Q: The target is the copper chaperone CopZ, with this sequence: MAEVPAQETLSIEGMSCGHCKAAVERWLSAVKGVIEAKVTLNPGQAVVVYDPTQTDREALVKAVEDAGYSVK

The starting minibinder is: SEPPMIDLSKLGPGDHEKVRDQFLVVLEHLEGEAAEELRRELEEAEDLDVDYLDGTIDELQAIAMEQDEKIARQVLKMQGSFIAWRWKVRQ

Predicted starting complex, target first:
């Protein structure tokens, strides 16, 4: 039943401030199956740890894009 | 050059000292008073509980982001493996 978490690193364009970082972390964390997301600004990246039976990279990318940022 | 990195997600739920040791390895590649202070605190810590280590890796990330983009990217990767390890500890 317990699954080993998967990890994904996303390169994100358009984040320039701490408010943007917190918003992206919040939006990623709201995706079902995400355990935790950490975002940095320089470099503009997110690491996301998640349950691969509930979500995948495509859903994470969509969440960032829906938030208004581009994933490289 | 970049610090040697172990994959924290492969550590056991009782390997708190190995996590601390990896943070110290990264700190050896960073300079300045903030890095020296964090190194001292980490070497002197009597309780390496998960919450303490969580705060420590966040501070390590902040220090790395100010000094060295390559190390900052490595610490971000370590954040992910740390989260996976922390998940095991809390199970």
């Amino acid at each position: 039943m317990a699954e080993v978490p998967a990890q994904e690193t996303l390169s994100i364009e358009g984040m320039s401030c701490g408010h943007c970082k917190a918003a992206v972390e919040r939006w990623l964390s709201a995706v079902k199956g995400v355990i935790e997301a950490k975002v940095t600004l320089n470099p503009g990246q997110a690491v996301v740890v998640y349950d691969p039976t509930q979500t995948d990279r495509e859903a994470l990318v969509k969440a960032v894009e829906d938030a208004g940022y581009s994933v490289k | 050059s970049e610090p040697p990195m172990i994959d924290l997600s492969k550590l056991g739920p009782g390997d708190h000292e190995k996590v601390r040791d990896q943070f110290l390895v990264v700190l050896e590649h960073l300079e300045g008073e903030a890095a020296e202070e964090l190194r001292r605190e980490l070497e002197e810590a009597e309780d390496l509980d998960v919450d303490y280590l969580d705060g420590t890796i966040d501070e390590l990330q902040a220090i790395a982001m100010e000094q060295d983009e390559k190390i900052a990217r490595q610490v971000l990767k370590m954040q992910g493996s740390f989260i996976a390890w922390r998940w095991k500890v809390r199970q």

A: All structures here are computed rather than measured, as is every verdict on whether a mutation helps binding, hurts it or leaves it alone.

Q: What does S81H do to the starting binder?

A: Predicted binding is about the same. Binder S81, in helix 4, only grazes target Q7. With histidine, a backbone hydrogen bond to Q7 appears and binder W87 touches target M1, without evident benefit. The starting design remains the reference, the best so far, on which each mutation is made and judged.

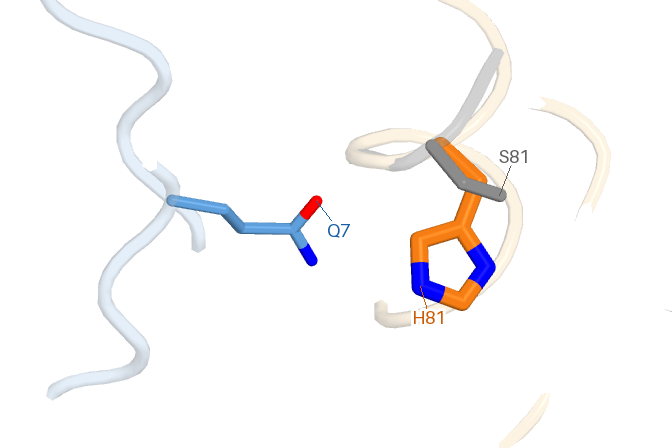
S81H beside target Q7, with the old side chain gray, the new one orange and target residues blue. Throughout, dashed lines are the polar contacts of just the one model drawn; only those that persist from model to model count as bonds in the text.

Q: What about W87N?

A: It is predicted to weaken binding. The tryptophan, in helix 4, lies against target A2, E3 and P5. Asparagine yields no reliable model of the complex, perhaps because a small polar group cannot replace that broad ring.

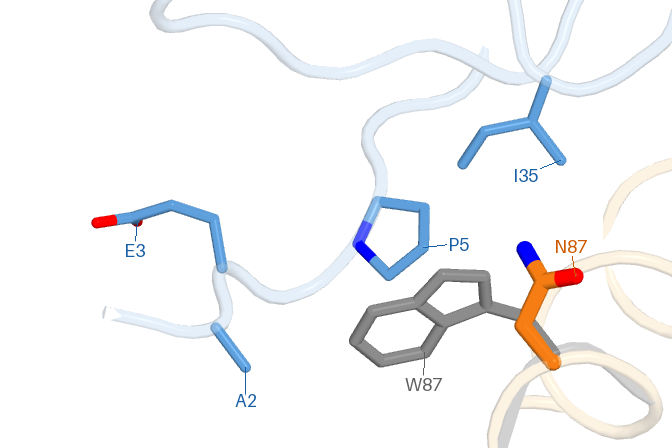
W87N overlaid on the reference pose, with target A2, E3, P5 and I35.

Q: And I83N?

A: This design ranks lower. The isoleucine, one turn earlier, rests against target E36 and V49. With asparagine the binder cannot be placed confidently, and lost nonpolar contact is a likely cause.

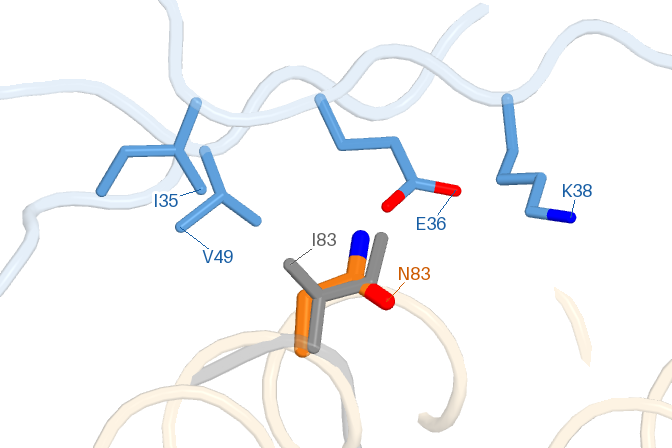
I83N overlaid on the reference pose, with target I35, E36, K38 and V49.

Q: How does G80L fare?

A: It is computed to be unfavorable. This helix 4 glycine just brushes target Q7, V47 and V49, and leucine leaves the pose uncertain. The helix may sit too close to the target's strands here to admit a bulky side chain.

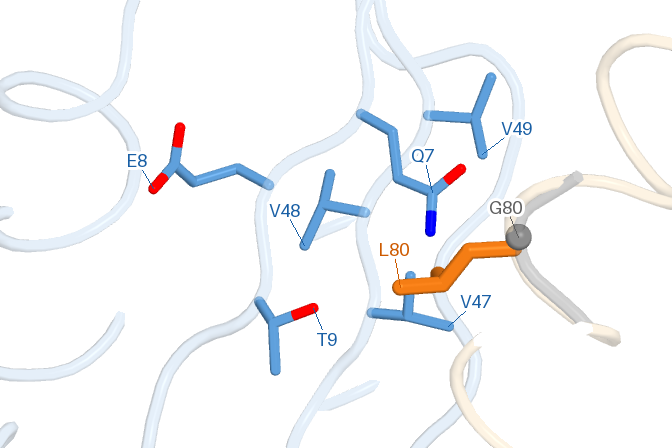
G80L overlaid on the reference pose, with target Q7, T9, V47 and V49.

Q: What happens with W87V?

A: Predicted binding is weaker, and no trustworthy pose emerges. Valine is nonpolar but probably too short to cover target A2, E3 and P5 as tryptophan does, which suggests that size matters here.

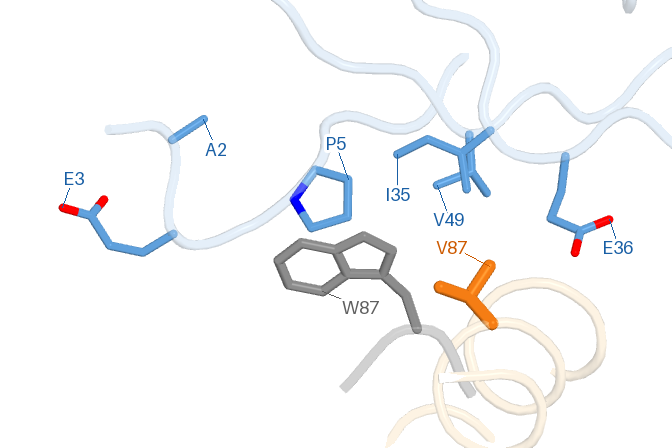
W87V with target A2, E3, P5 and I35.

Q: And M65E?

A: It is predicted to boost binding greatly, and becomes the reference. In helix 3, glutamate leans on target T40 just as methionine does, while binder Q61 gains a hydrogen bond to the backbone of target V39. A charged group may suit these surroundings better, though the contact changes hardly explain so large a gain.

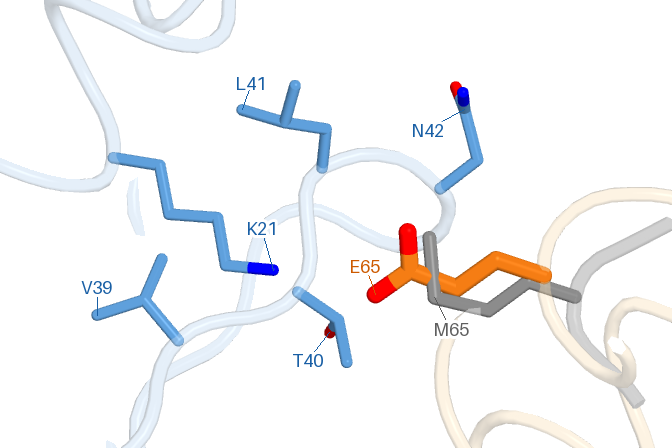
M65E with target K21, V39, T40, L41 and N42.

Q: What does Q61N do?

A: It is predicted to diminish binding. One carbon shorter, this helix 3 side chain loses the bond to target V39 and most of its contact with T40, presumably for lack of reach. Binder E65 gains backbone hydrogen bonds with target L41 and N42, which apparently do not compensate.

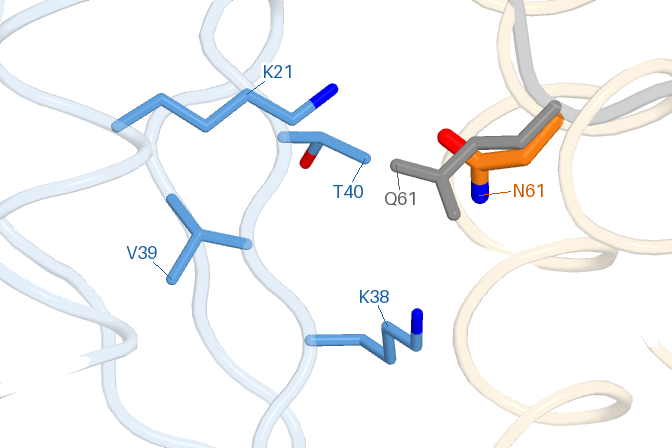
Q61N with target K21, K38, V39 and T40.

Q: How about L76Q?

A: Predicted binding is far weaker. The leucine, in helix 4, nestles among target K38, T40, Q45, A46 and V47. Glutamine gives no dependable pose, plausibly because burying an amide without hydrogen-bond partners is costly.

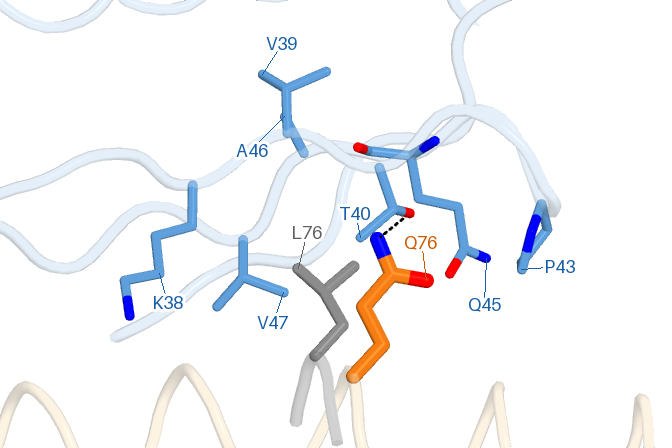
L76Q with target K38, T40, Q45, A46 and V47.

Q: And R73Q?

A: It ranks about level, so the reference keeps arginine. Both side chains reach from helix 4 to lie against target P43, suggesting that this contact needs no positive charge.

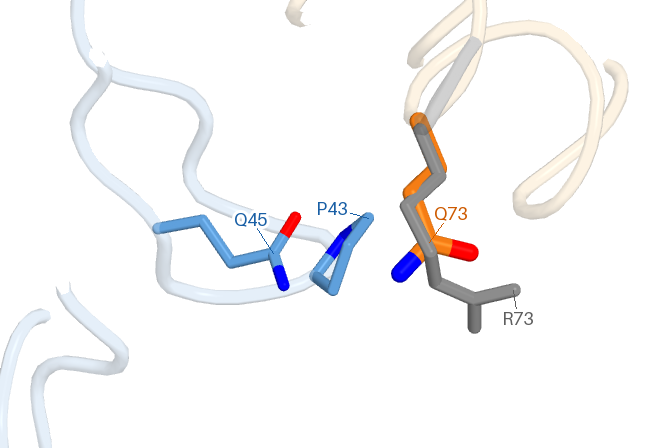
R73Q with target P43 and Q45.

Q: What comes of L76E?

A: It is computed to be highly unfavorable, with no reliable pose. Glutamate could in principle pair with target K38, but it replaces a leucine fitted against that residue, T40, Q45, A46 and V47. Like glutamine, it is probably too polar for this spot.

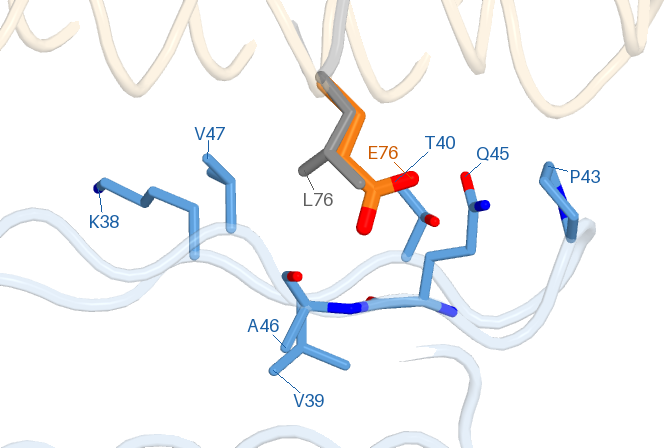
L76E overlaid on the reference pose, with target K38, T40, Q45, A46 and V47.

Q: What about W87R?

A: This design ranks far lower. In the current reference, tryptophan covers target M1, E3, P5 and I35, whereas arginine leaves the binder's placement unresolved. Length alone seems no substitute for an aromatic surface.

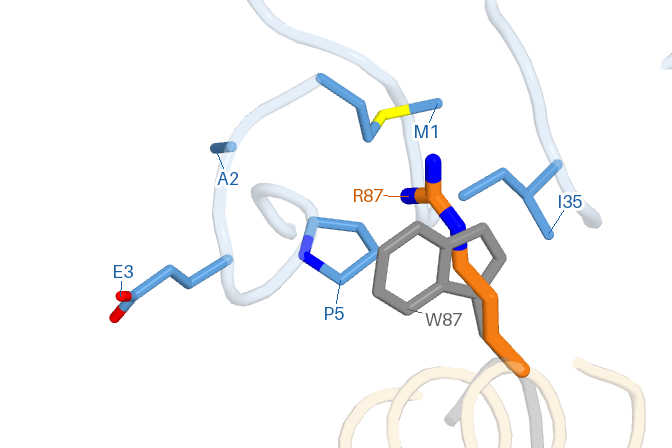
W87R overlaid on the reference pose, with target M1, A2, E3, P5 and I35.

Q: And I83G?

A: It is predicted to weaken binding greatly, and the modelled complex is unreliable. Glycine removes the side chain that meets target E36 and V49, and may also loosen the helix.

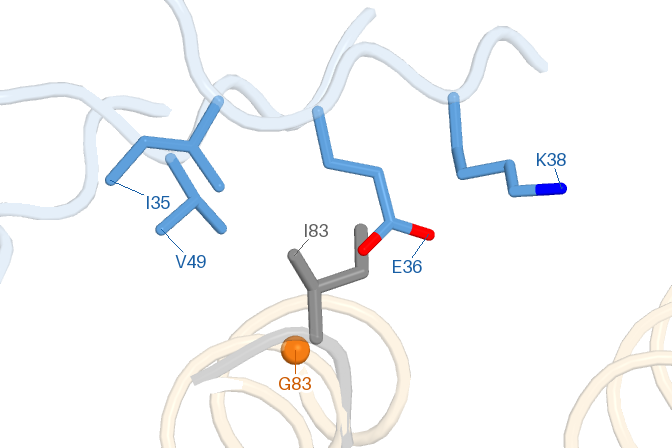
I83G with target I35, E36, K38 and V49.

Q: How does A84I fare?

A: Predicted binding is stronger, and the mutation joins M65E in the reference. Alanine, in helix 4, only skims target P5 and Q7, while isoleucine settles against P5 and V49, probably filling spare nonpolar space. Binder W87 also trades contact with target I35 for V4.

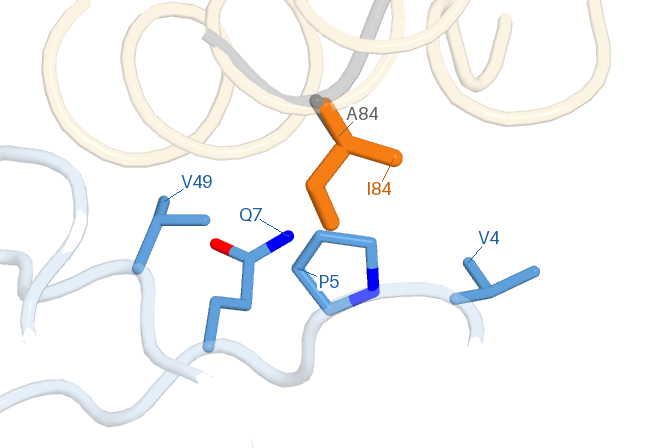
A84I with target V4, P5, Q7 and V49.

Q: What does I84V do?

A: Predicted binding is essentially unchanged, so isoleucine stays. Valine keeps target P5 and meets Q7 instead of V49. Binder S81 gains a backbone hydrogen bond to target Q7, while binder Q61 loses its bond to target V39. Either branched side chain seems adequate.

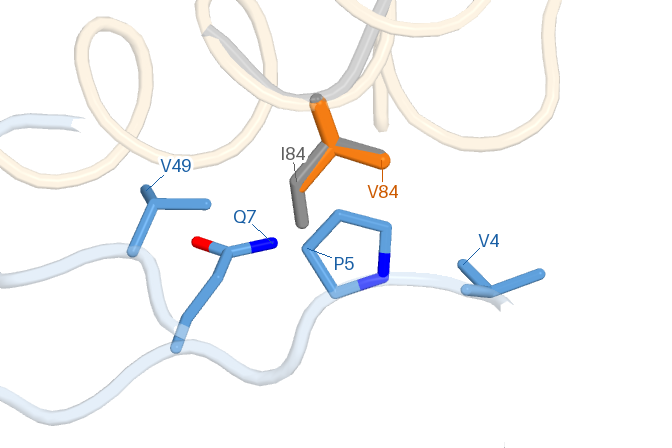
I84V with target V4, P5, Q7 and V49.

Q: And K77E?

A: It is predicted to strengthen binding and is carried into the reference. Lysine, in helix 4, scarcely reaches target Q7. Glutamate hydrogen-bonds to target Q7 and T9, and both it and binder S81 gain backbone hydrogen bonds with Q7. A carboxylate is a good acceptor for amide and hydroxyl groups, which may contribute.

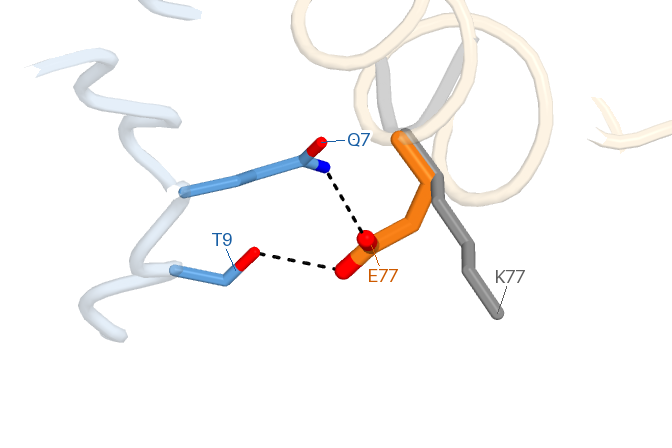
K77E with target Q7 and T9.

Q: What happens with E77T?

A: The design ranks lower. Threonine keeps the backbone bond with target Q7 but loses the side-chain bonds to Q7 and T9, perhaps being too short to reach.

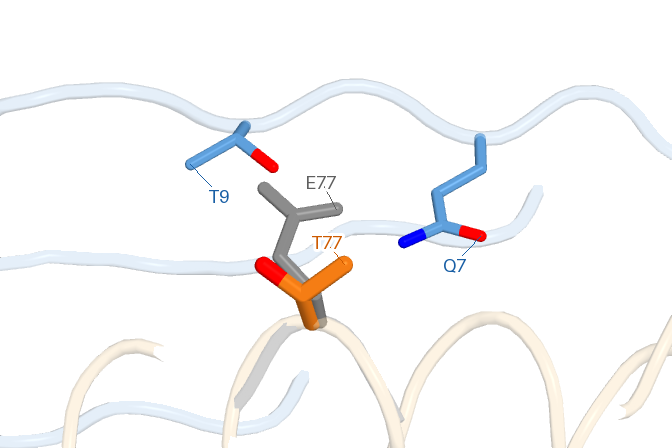
E77T with target Q7 and T9.

Q: How about E77Y?

A: Predicted binding holds about steady, and glutamate stays. Tyrosine loses the same bonds as threonine, and binder Q61 loses its bond to target V39. Hydrogen bonds alone therefore cannot explain the preferences at position 77, and the contacts do not show how tyrosine compensates.

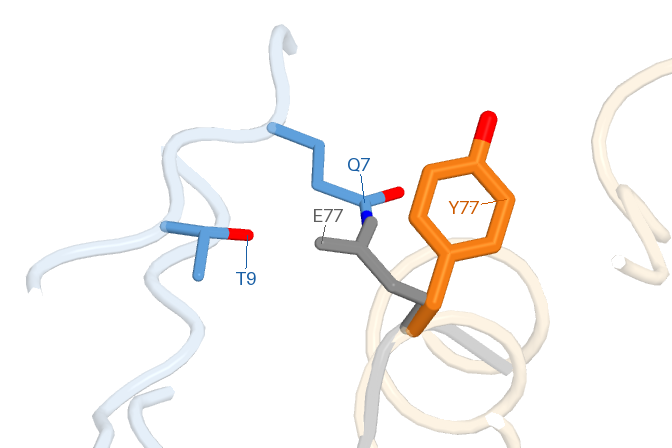
E77Y with target Q7 and T9.

Q: And E28D?

A: It is computed to be roughly neutral and is not kept. Neither side chain at this helix 1 position makes lasting contact with the target.

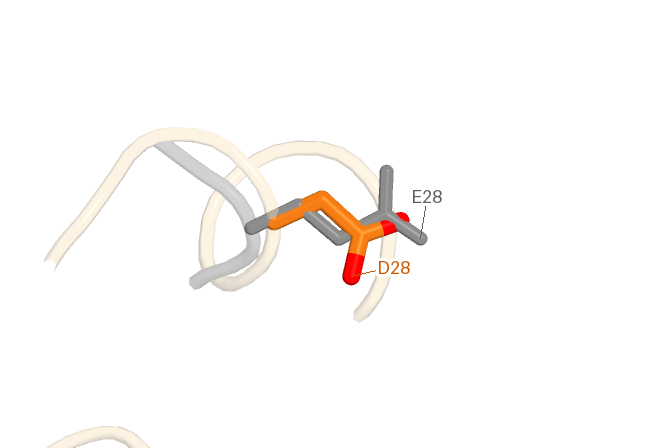
E28D, with no target residue near enough to draw.

Q: What does E69P do?

A: It ranks about the same, leaving the reference unchanged. Both residues only brush target N42 and P43, though binder Q61 loses its bond to target V39. Proline often disrupts helices, but may be tolerated this early in helix 4.

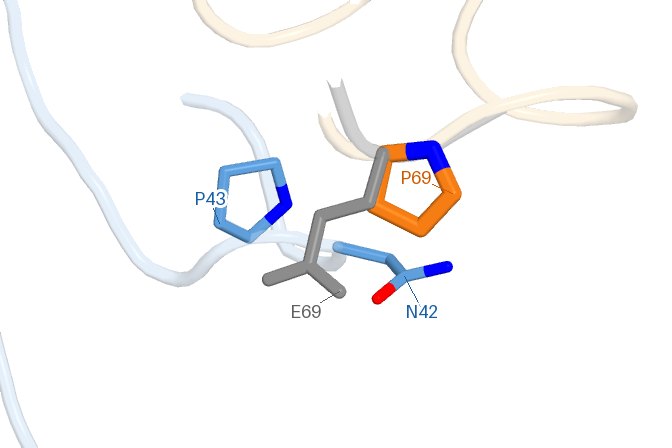
E69P with target N42 and P43.

Q: Which design is the best overall?

A: The reference carrying M65E+K77E+A84I, which has a confidently modelled interface and far stronger predicted binding than the start. Its sequence is: SEPPMIDLSKLGPGDHEKVRDQFLVVLEHLEGEAAEELRRELEEAEDLDVDYLDGTIDELQAIAEEQDEKIARQVLEMQGSFIIWRWKVRQ

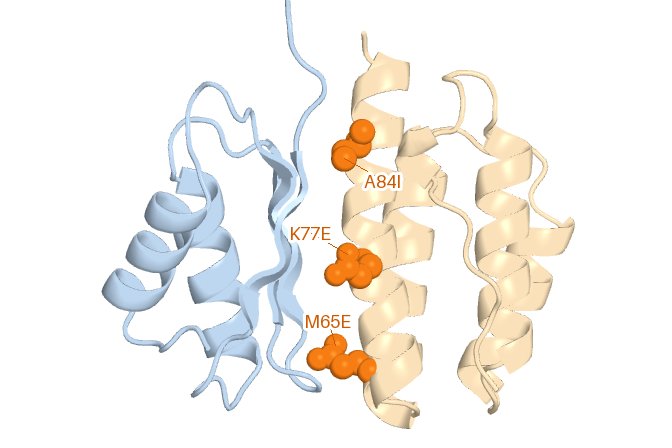
The final complex, with the target pale blue, the binder pale orange and the side chains of M65E+K77E+A84I as orange spheres.

Q: What does CopZ want from a binder?

A: The predictions favor a nonpolar ridge along binder helix 4. It places L76 in the patch around target T40 and V47, I83 against target E36 and V49, isoleucine or valine at 84 against target P5, and W87 over the target's N-terminal loop.

Polar contacts flank that ridge. Glutamate at binder 65 brings the largest predicted gain, and in the final model it forms a salt bridge with target K21 and a hydrogen bond to the backbone of target L41. Binder 61 prefers glutamine to asparagine, although its bond to target V39 disappears in several designs that rank no lower. At binder 77, glutamate engages target Q7 and T9, but tyrosine does about as well. Binder D58 and R86 form salt bridges with target K38 and E36 respectively, though no mutation tests them.

The predictions disfavor polar replacements for binder L76 or I83, glycine at 83, leucine at 80, threonine or lysine at 77, and every tested replacement for W87. The changes tried at binder 28, 69, 73 and 81 make little computed difference.